# Mutating a nanobody against ribosomal protein bS6

The target was small ribosomal subunit protein bS6 from Alphaproteobacteria.

Target sequence: MALYEHTFIARQDLSTAQAEGLIEHFQQVLTDNGGSVSDTEYWGLKTMAYKINKNRKGHYAYMRSDAPSAAVQEMERLMRLHDDVMRVLTVRVDEHEEGPSAVIQAKNARDERGPRRDRGPRRD

Starting nanobody, numbered sequentially along the chain: QVQLQESGGGLVQAGGSLRLSCAASGNTSGILQMGWYRQAPGKEREFVAGIFGEYPEYADSVKGRFTISRDNAKNTVYLQMNSLKPEDTAVYYCAADNAVYDELYWGQGTQVTVSS

Co-folded model of the target and the binder:
């Protein structure tokens, strides 16, 4: 058993609901193979730095897991075979952070207007 | 907010080698793909090589001659360019995605000149 973070990219032609369905599917693969998934995030349909199979954009998805290496290997094997999954990245970590990933935190900070501060106009 | 800094460009004779580096700084947690493009004078910017995790991708014109690698701890991507040809002469740009924004980050570019 070890702690992992997983990121995958799905083909651009999927709907958001289909991309979220892939997250649920691969959660189930991990749990069926003796792992657990503590968090999932859908990061959106994003412009990629380069094309993959003629896709310029991809659906980015994220999961945190506590799983045997065999469960992770099986999930990655199935991801590589899945027609809708273009790339997968798994990173072993020492601990999971609580709450949203740094990506979601940065997105939330970007979307918020700053507190009313007596700086110049927004200016400002 | 991500800054990309290229280094390693220069003048080299045909058949020679160069190694380009691109270091990412700032808010790098949203970067998953990094790669290299190049633009010769009067030409469109073209893809050279990219990497996601351990998945490299190459343009056909550079396969077998160029190798991309990445050091995630340093948020740095490398392009080892071997067997250089005059047609490899271009400004080489580092690129990175951004999971927070629907935009790409680009470096300022580094000149590679291959003389015959």
């Amino acid at each position: 058993m070890a702690l992992y973070e997983h990121t995958f990219i799905a083909r651009q032609d999927l709907s958001t609901a289909q991309a979220e369905g892939l997250i649920e599917h691969f959660q189930q693969v991990l749990t069926d193979n003796g792992g657990s998934v503590s968090d999932t995030e859908y990061w959106g349909l994003k412009t990629m730095a380069y094309k993959i199979n003629k896709n310029r954009k991809g659906h980015y998805a994220y999961m945190r897991s506590d799983a045997p290496s065999a469960a992770v290997q099986e999930m990655e094997r199935l991801m590589r075979l899945h027609d809708d999954v273009m790339r997968v990245l798994t990173v072993r970590v020492d601990e999971h952070e609580e709450g949203p990933s740094a990506v979601i935190q940065a997105k939330n900070a970007r979307d918020e207007r700053g507190p009313r501060r007596d700086r110049g106009p927004r200016r400002d | 907010q991500v800054q990309l800094q290229e280094s390693g460009g220069g003048l080299v004779q045909a058949g020679g080698s160069l190694r380009l580096s691109c270091a990412a700084s700032g808010n790098t947690s949203g970067i998953l793909q990094m790669g290299w493009y190049r633009q010769a004078p009067g030409k469109e910017r073209e893809f050279v090589a990219g990497i996601f995790g351990e998945y490299p991708e190459y343009a056909d014109s550079v396969k077998g001659r160029f190798t991309i690698s990445r050091d995630n701890a340093k948020n740095t991507v490398y392009l080892q360019m071997n067997s250089l040809k005059p047609e490899d002469t271009a400004v080489y740009y580092c690129a990175a995605d951004n999971a927070v924004y629907d935009e790409l980050y680009w470096g300022q570019g580094t000149q590679v000149t291959v003389s015959s």

All structures and outcomes described here were computed, so they are plausible predictions that no experiment has checked.

## Round 1: L32->M

With L32->M, the complex was predicted to stay about as stable as before. In the binder's CDR1, leucine had rested against target strand residues T7, W43 and Y60. Methionine kept W43 and Y60 but lost T7, while binder D97 gained a hydrogen bond to the backbone of target A49. One hydrophobic side chain apparently served about as well as the other, and the starting design remained the baseline.

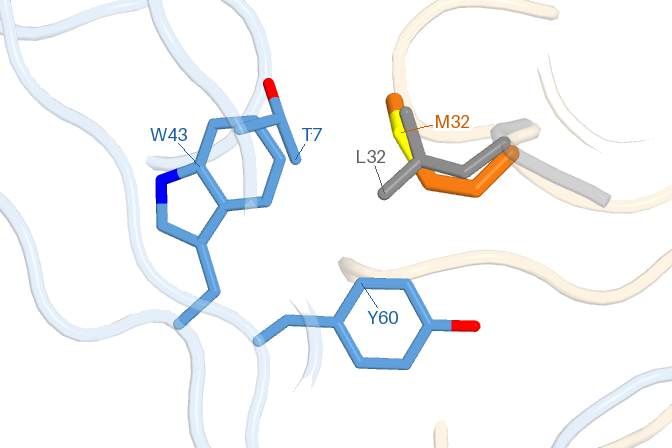
L32->M beside target T7, W43 and Y60, with the old side chain in gray, the new one in orange and target residues in blue. These views use one predicted model apiece and draw its polar contacts as dashes; the discussion ignores those that don't recur across predictions.

## Round 2: Y55->F

For Y55->F, the prediction was weaker binding than the baseline's. This CDR2 tyrosine had hydrogen-bonded to target R80 and lain against R87 and V88. Phenylalanine, which lacks the hydroxyl, lost the bond and only grazed target Y50 and V88. The hydroxyl probably also helped hold the ring in place, and tyrosine stayed.

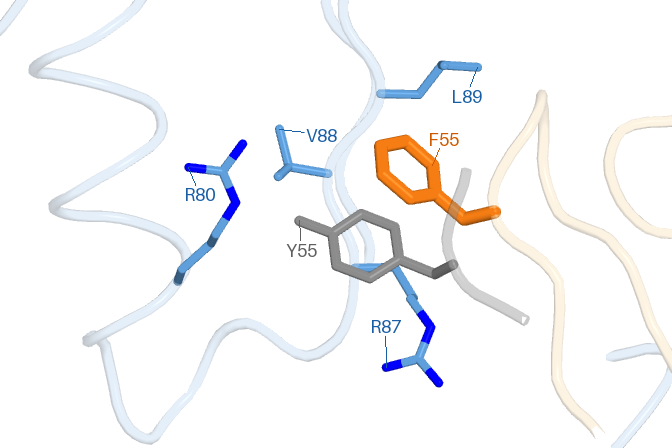
Y55->F with target R80, R87, V88 and L89.

## Round 3: F52->P

The F52->P variant was expected to bind far more weakly than the baseline. In CDR2, F52 had covered target I9, R87, V88 and L89, and its backbone had hydrogen-bonded to target Y50. Proline could not be placed reliably, so its contacts were unknown. Losing a large aromatic surface and constraining the backbone were both plausible causes, and the mutation was dropped.

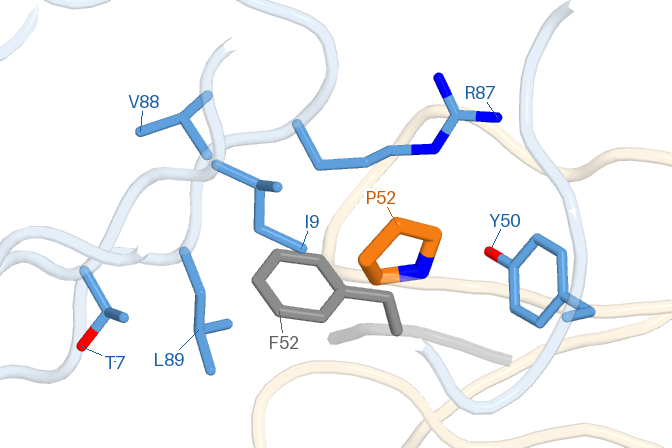
F52->P with target T7, I9, Y50, R87, V88 and L89.

## Round 4: L104->P

The L104->P variant's modelled grip on the target was tighter than before. Leucine in CDR3 had touched target T47 and A49, whereas proline kept only T47. Binder Q33 gained contact with target A49 and a hydrogen bond to the backbone of target Y50, although binder L32 lost target W43 and binder D97 lost target A49. Proline restricts backbone motion, so it may have favored a useful loop shape. This variant became the baseline.

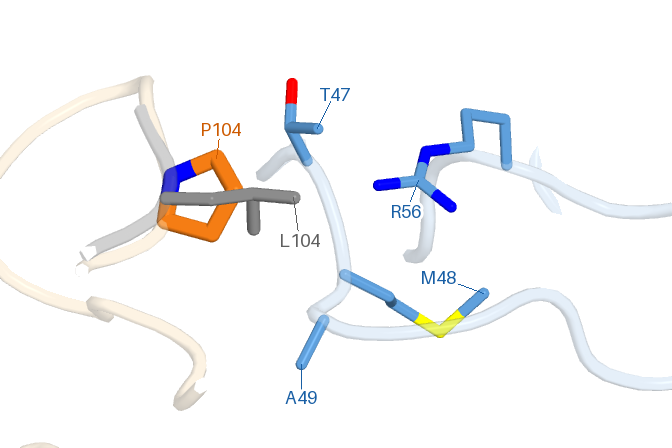
L104->P with target T47, M48, A49 and R56.

## Round 5: A99->V

After A99->V, the complex was predicted to hold about as well as before. The CDR3 alanine had contacted target W43 and V103, with a backbone hydrogen bond to K46. Valine kept these and added packing against target K46 and Y60 and a backbone bond to K107, but binder V100 lost target V103. The extra contacts brought no clear benefit, and alanine stayed.

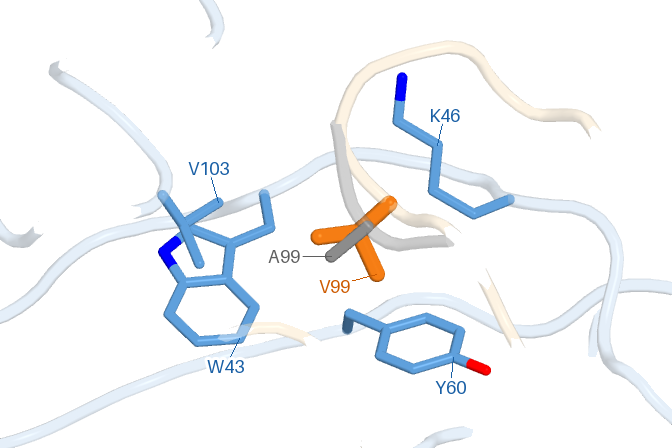
A99->V with target W43, K46, Y60 and V103.

## Round 6: L32->F

The computed verdict on L32->F was improved binding. In the baseline, leucine reached only target T7 and Y60; phenylalanine held both and extended to W43 and L89. Its broad, flat ring probably filled this partly aromatic patch more fully than leucine or methionine had. F32 joined P104 in the baseline.

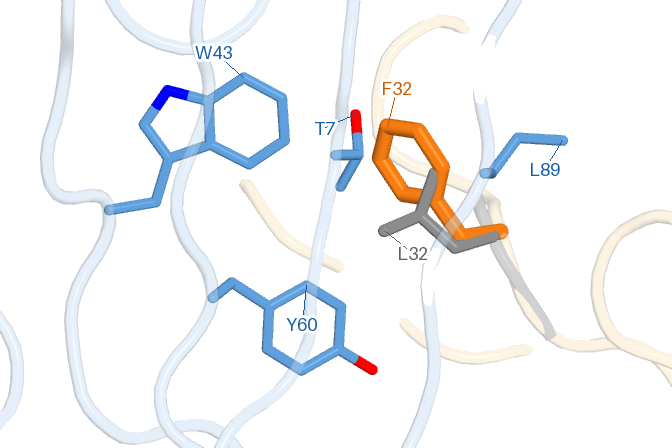
L32->F with target T7, W43, Y60 and L89.

## Round 7: M34->F

For M34->F, expected binding was on par with the baseline's. The CDR1 methionine had only brushed target Y50, and phenylalanine did little more at target A49 and Y50. Binder Q33 lost its hydrogen bond to the target Y50 backbone. Position 34 seemed too peripheral to profit from a ring, so methionine was retained.

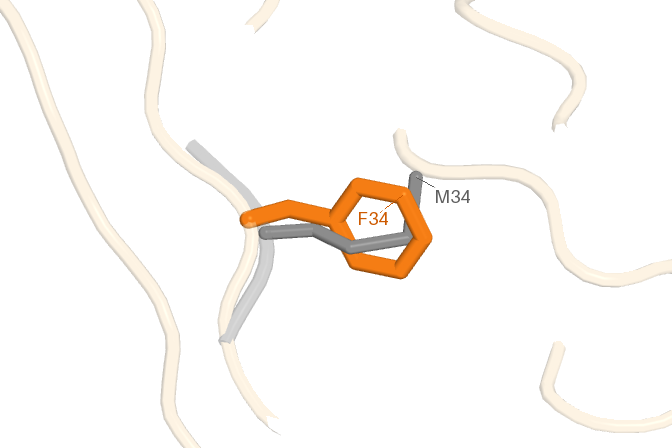
M34->F, with no target residue near enough to be drawn.

## Round 8: V100->Y

The V100->Y variant's predicted hold was looser than before. Tyrosine preserved this CDR3 position's contacts with target V103 and A106 and its backbone hydrogen bond to R110, and it added target A102. Binder Y37 also gained a hydrogen bond to target R56. These contacts did not explain the decline, and valine stayed.

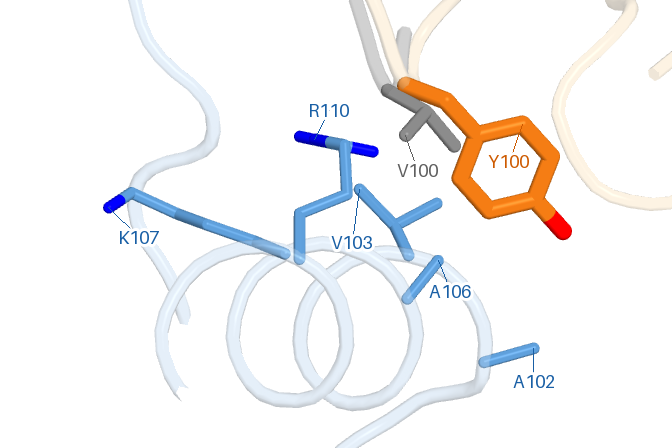
V100->Y with target A102, V103, A106, K107 and R110.

## Round 9: N98->H and P104->A

Owing to N98->H and P104->A together, the modelled complex weakened. Binder position 98 scarcely reached target K46 with either side chain. At 104, proline's packing against target T47 gave way to glancing contacts with T47, M48 and A49. A more flexible CDR3 would fit round 4, but the histidine could also have contributed. Neither mutation was kept.

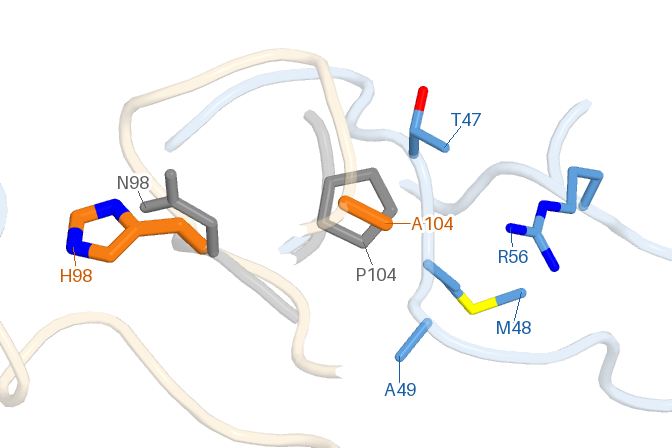
P104->A and N98->H with target T47, M48, A49 and R56.

## Round 10: F32->G and E57->N

For F32->G with E57->N, the prediction was greatly weakened binding. Glycine gave up the ring's hold on target T7, W43, Y60 and L89, leaving only a trace of contact with Y60. In CDR2, neutral asparagine could not replace glutamate's salt bridge to target R87. Binder F52 also lost its backbone hydrogen bond to target Y50. The cost could not be divided between the mutations, and both were discarded.

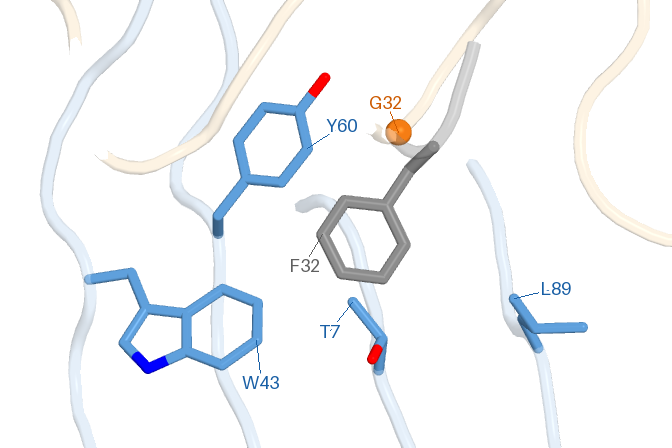
F32->G with target T7, W43, Y60 and L89.

## Round 11: G50->S

Binding of the G50->S variant was expected to be far weaker than the baseline's. The CDR2 glycine had hardly met target Y50, whereas serine pressed against it. That tyrosine now hydrogen-bonded to the backbones of binder G35, W36 and A95, while binder Q33 lost its packing against target M48 and A49 and its bond to the A49 backbone. Even a small side chain seemed to displace the target loop, so glycine stayed.

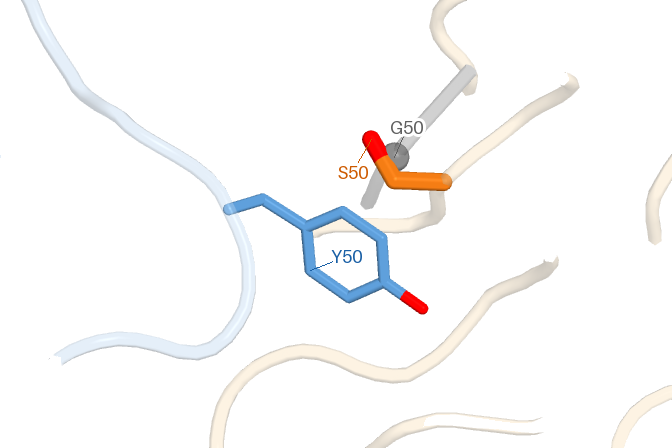
G50->S in the binder, with target Y50.

## Round 12: G30->T and F32->Q

With G30->T and F32->Q, the computed grip was looser than before. Threonine in CDR1 settled against target helix residues A102 and V103, where glycine had only skimmed V103. Glutamine kept target W43 and Y60 but lost T7 and L89. A polar amide probably suited this patch less well than a phenyl ring, although the pairing left that unproven. The baseline stood.

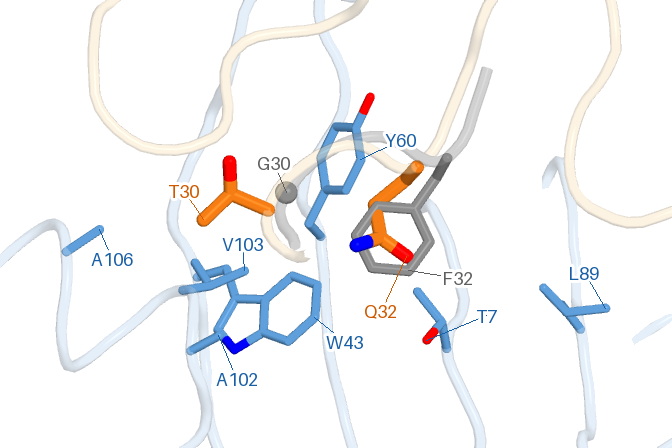
F32->Q and G30->T with target T7, W43, Y60, L89, A102, V103 and A106.

## Round 13: Y101->R

Following Y101->R, the complex's predicted stability was essentially unchanged. The CDR3 tyrosine had leaned on target R110, while arginine made only faint contact with target K46 and R110, both positively charged like itself. This suggested that the ring's packing had contributed little. The mutation was not carried forward.

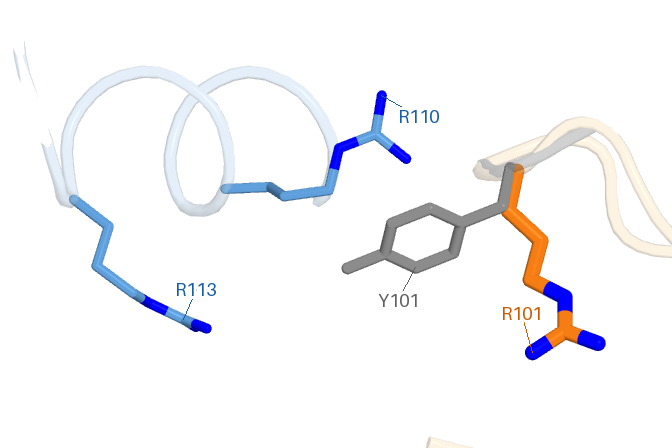
Y101->R with target R110 and R113.

## Round 14: A99->Q

The computed verdict on A99->Q was binding similar to the baseline's. Glutamine retained alanine's contacts with target W43 and V103 and the backbone bond to K46, and it also reached Y60. As in round 5, binder V100 lost target V103, so a larger residue at 99 may simply have traded contacts with its neighbor. Alanine again remained.

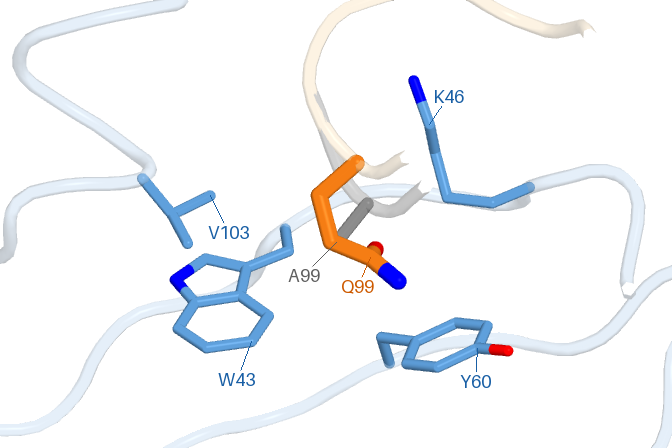
A99->Q with target W43, K46, Y60 and V103.

## Round 15: S29->A and Y101->D

For the variant carrying S29->A and Y101->D, expected binding was stronger than the baseline's. Alanine in CDR1 nestled against target A102, which serine had only grazed. Aspartate replaced tyrosine's packing against target R110 with a salt bridge, and binder A99 gained contact with target Y60. Pairing opposite charges was a plausible source of the gain, but so was the new nonpolar contact, and neither mutation was tested alone. Both entered the baseline.

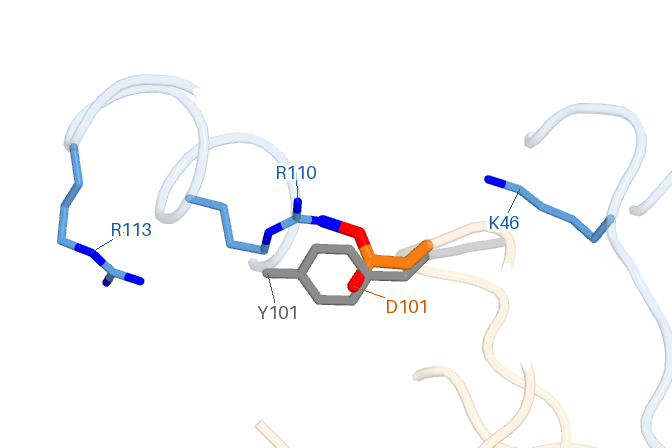
Y101->D with target K46, R110 and R113.

## Round 16: N27->F and P104->L

The variant with N27->F and P104->L had a looser predicted grip than before. Phenylalanine in CDR1 lay against target A102 and A106, where asparagine had scarcely reached A106, and leucine regained target A49. However, binder A29 lost target A102, binder A99 lost target Y60, and binder Q33 lost its bond to the target Y50 backbone. Undoing round 4 probably mattered, though F27 may have shared the blame. Both were dropped.

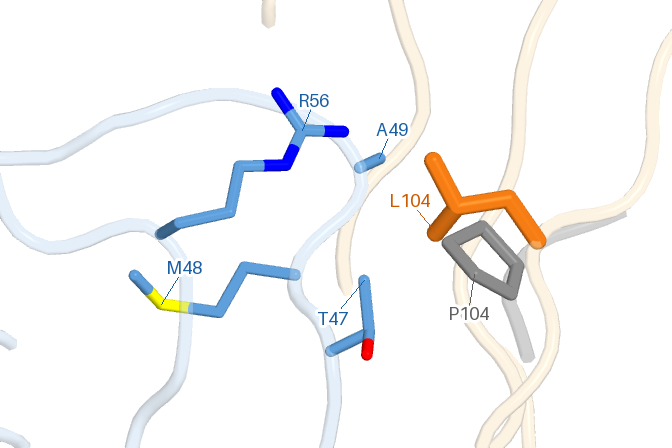
P104->L with target T47, M48, A49 and R56.

## Round 17: G50->Y

Owing to G50->Y, the modelled complex weakened sharply. Unlike glycine, the binder's new tyrosine sat firmly against target Y50 and hydrogen-bonded to target R87. Yet the rearrangement seen with serine returned: target Y50 bonded to the backbones of binder G35, W36 and A95, and binder Q33 lost its hold on target M48 and A49. That such different side chains did the same thing suggested that the target needed the space glycine left. The mutation was rejected.

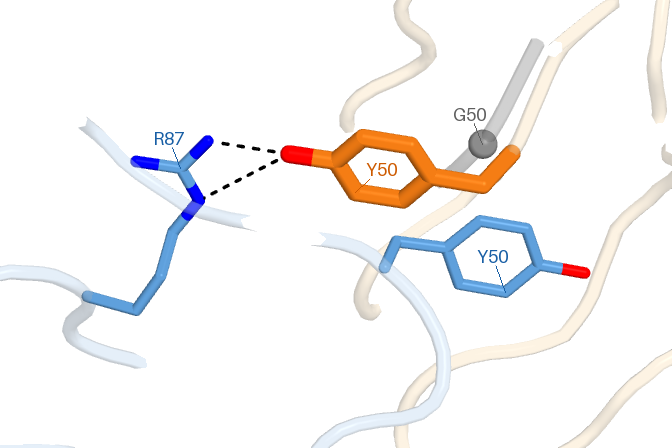
G50->Y in the binder, with target Y50 and R87.

## The final design and what bS6 wants from a binder

The best design came from round 15 and carried S29->A, L32->F, Y101->D and L104->P. It was predicted to bind far better than the starting nanobody, with a confidently modelled interface.

Final sequence: QVQLQESGGGLVQAGGSLRLSCAASGNTAGIFQMGWYRQAPGKEREFVAGIFGEYPEYADSVKGRFTISRDNAKNTVYLQMNSLKPEDTAVYYCAADNAVDDEPYWGQGTQVTVSS

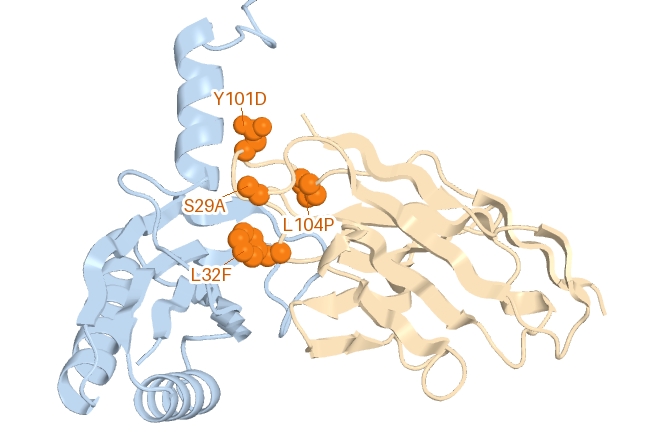
The whole final complex, with the target in pale blue, the binder in pale orange and side chains that differ from the start as orange spheres.

On the target's strands, the predictions favored aromatic side chains: binder F32 over target T7, W43, Y60 and L89, and binder F52 over target I9 and R87 to L89. Beside them, they favored tyrosine at binder 55, whose hydroxyl could reach target R80. Binder E57 and D101 supplied negative charges for target R87 and R110, and binder A29 met target A102, although none of these three residues had its effect isolated.

Along the target loop from M48 to Y50, the favored arrangement had binder Q33 and Y37 bonding to the backbone, binder F47 against target Y50, and glycine leaving room at binder 50. In CDR3, the predictions preferred proline at 104 and valine over tyrosine at 100, while larger residues at 99, or at 34 in CDR1, offered no clear gain.

The predictions argued most strongly against adding a side chain at binder 50, placing proline at 52, or removing the ring at 32 together with the charge at 57. Added contacts were a poor guide on their own, especially when neighboring residues lost theirs in exchange.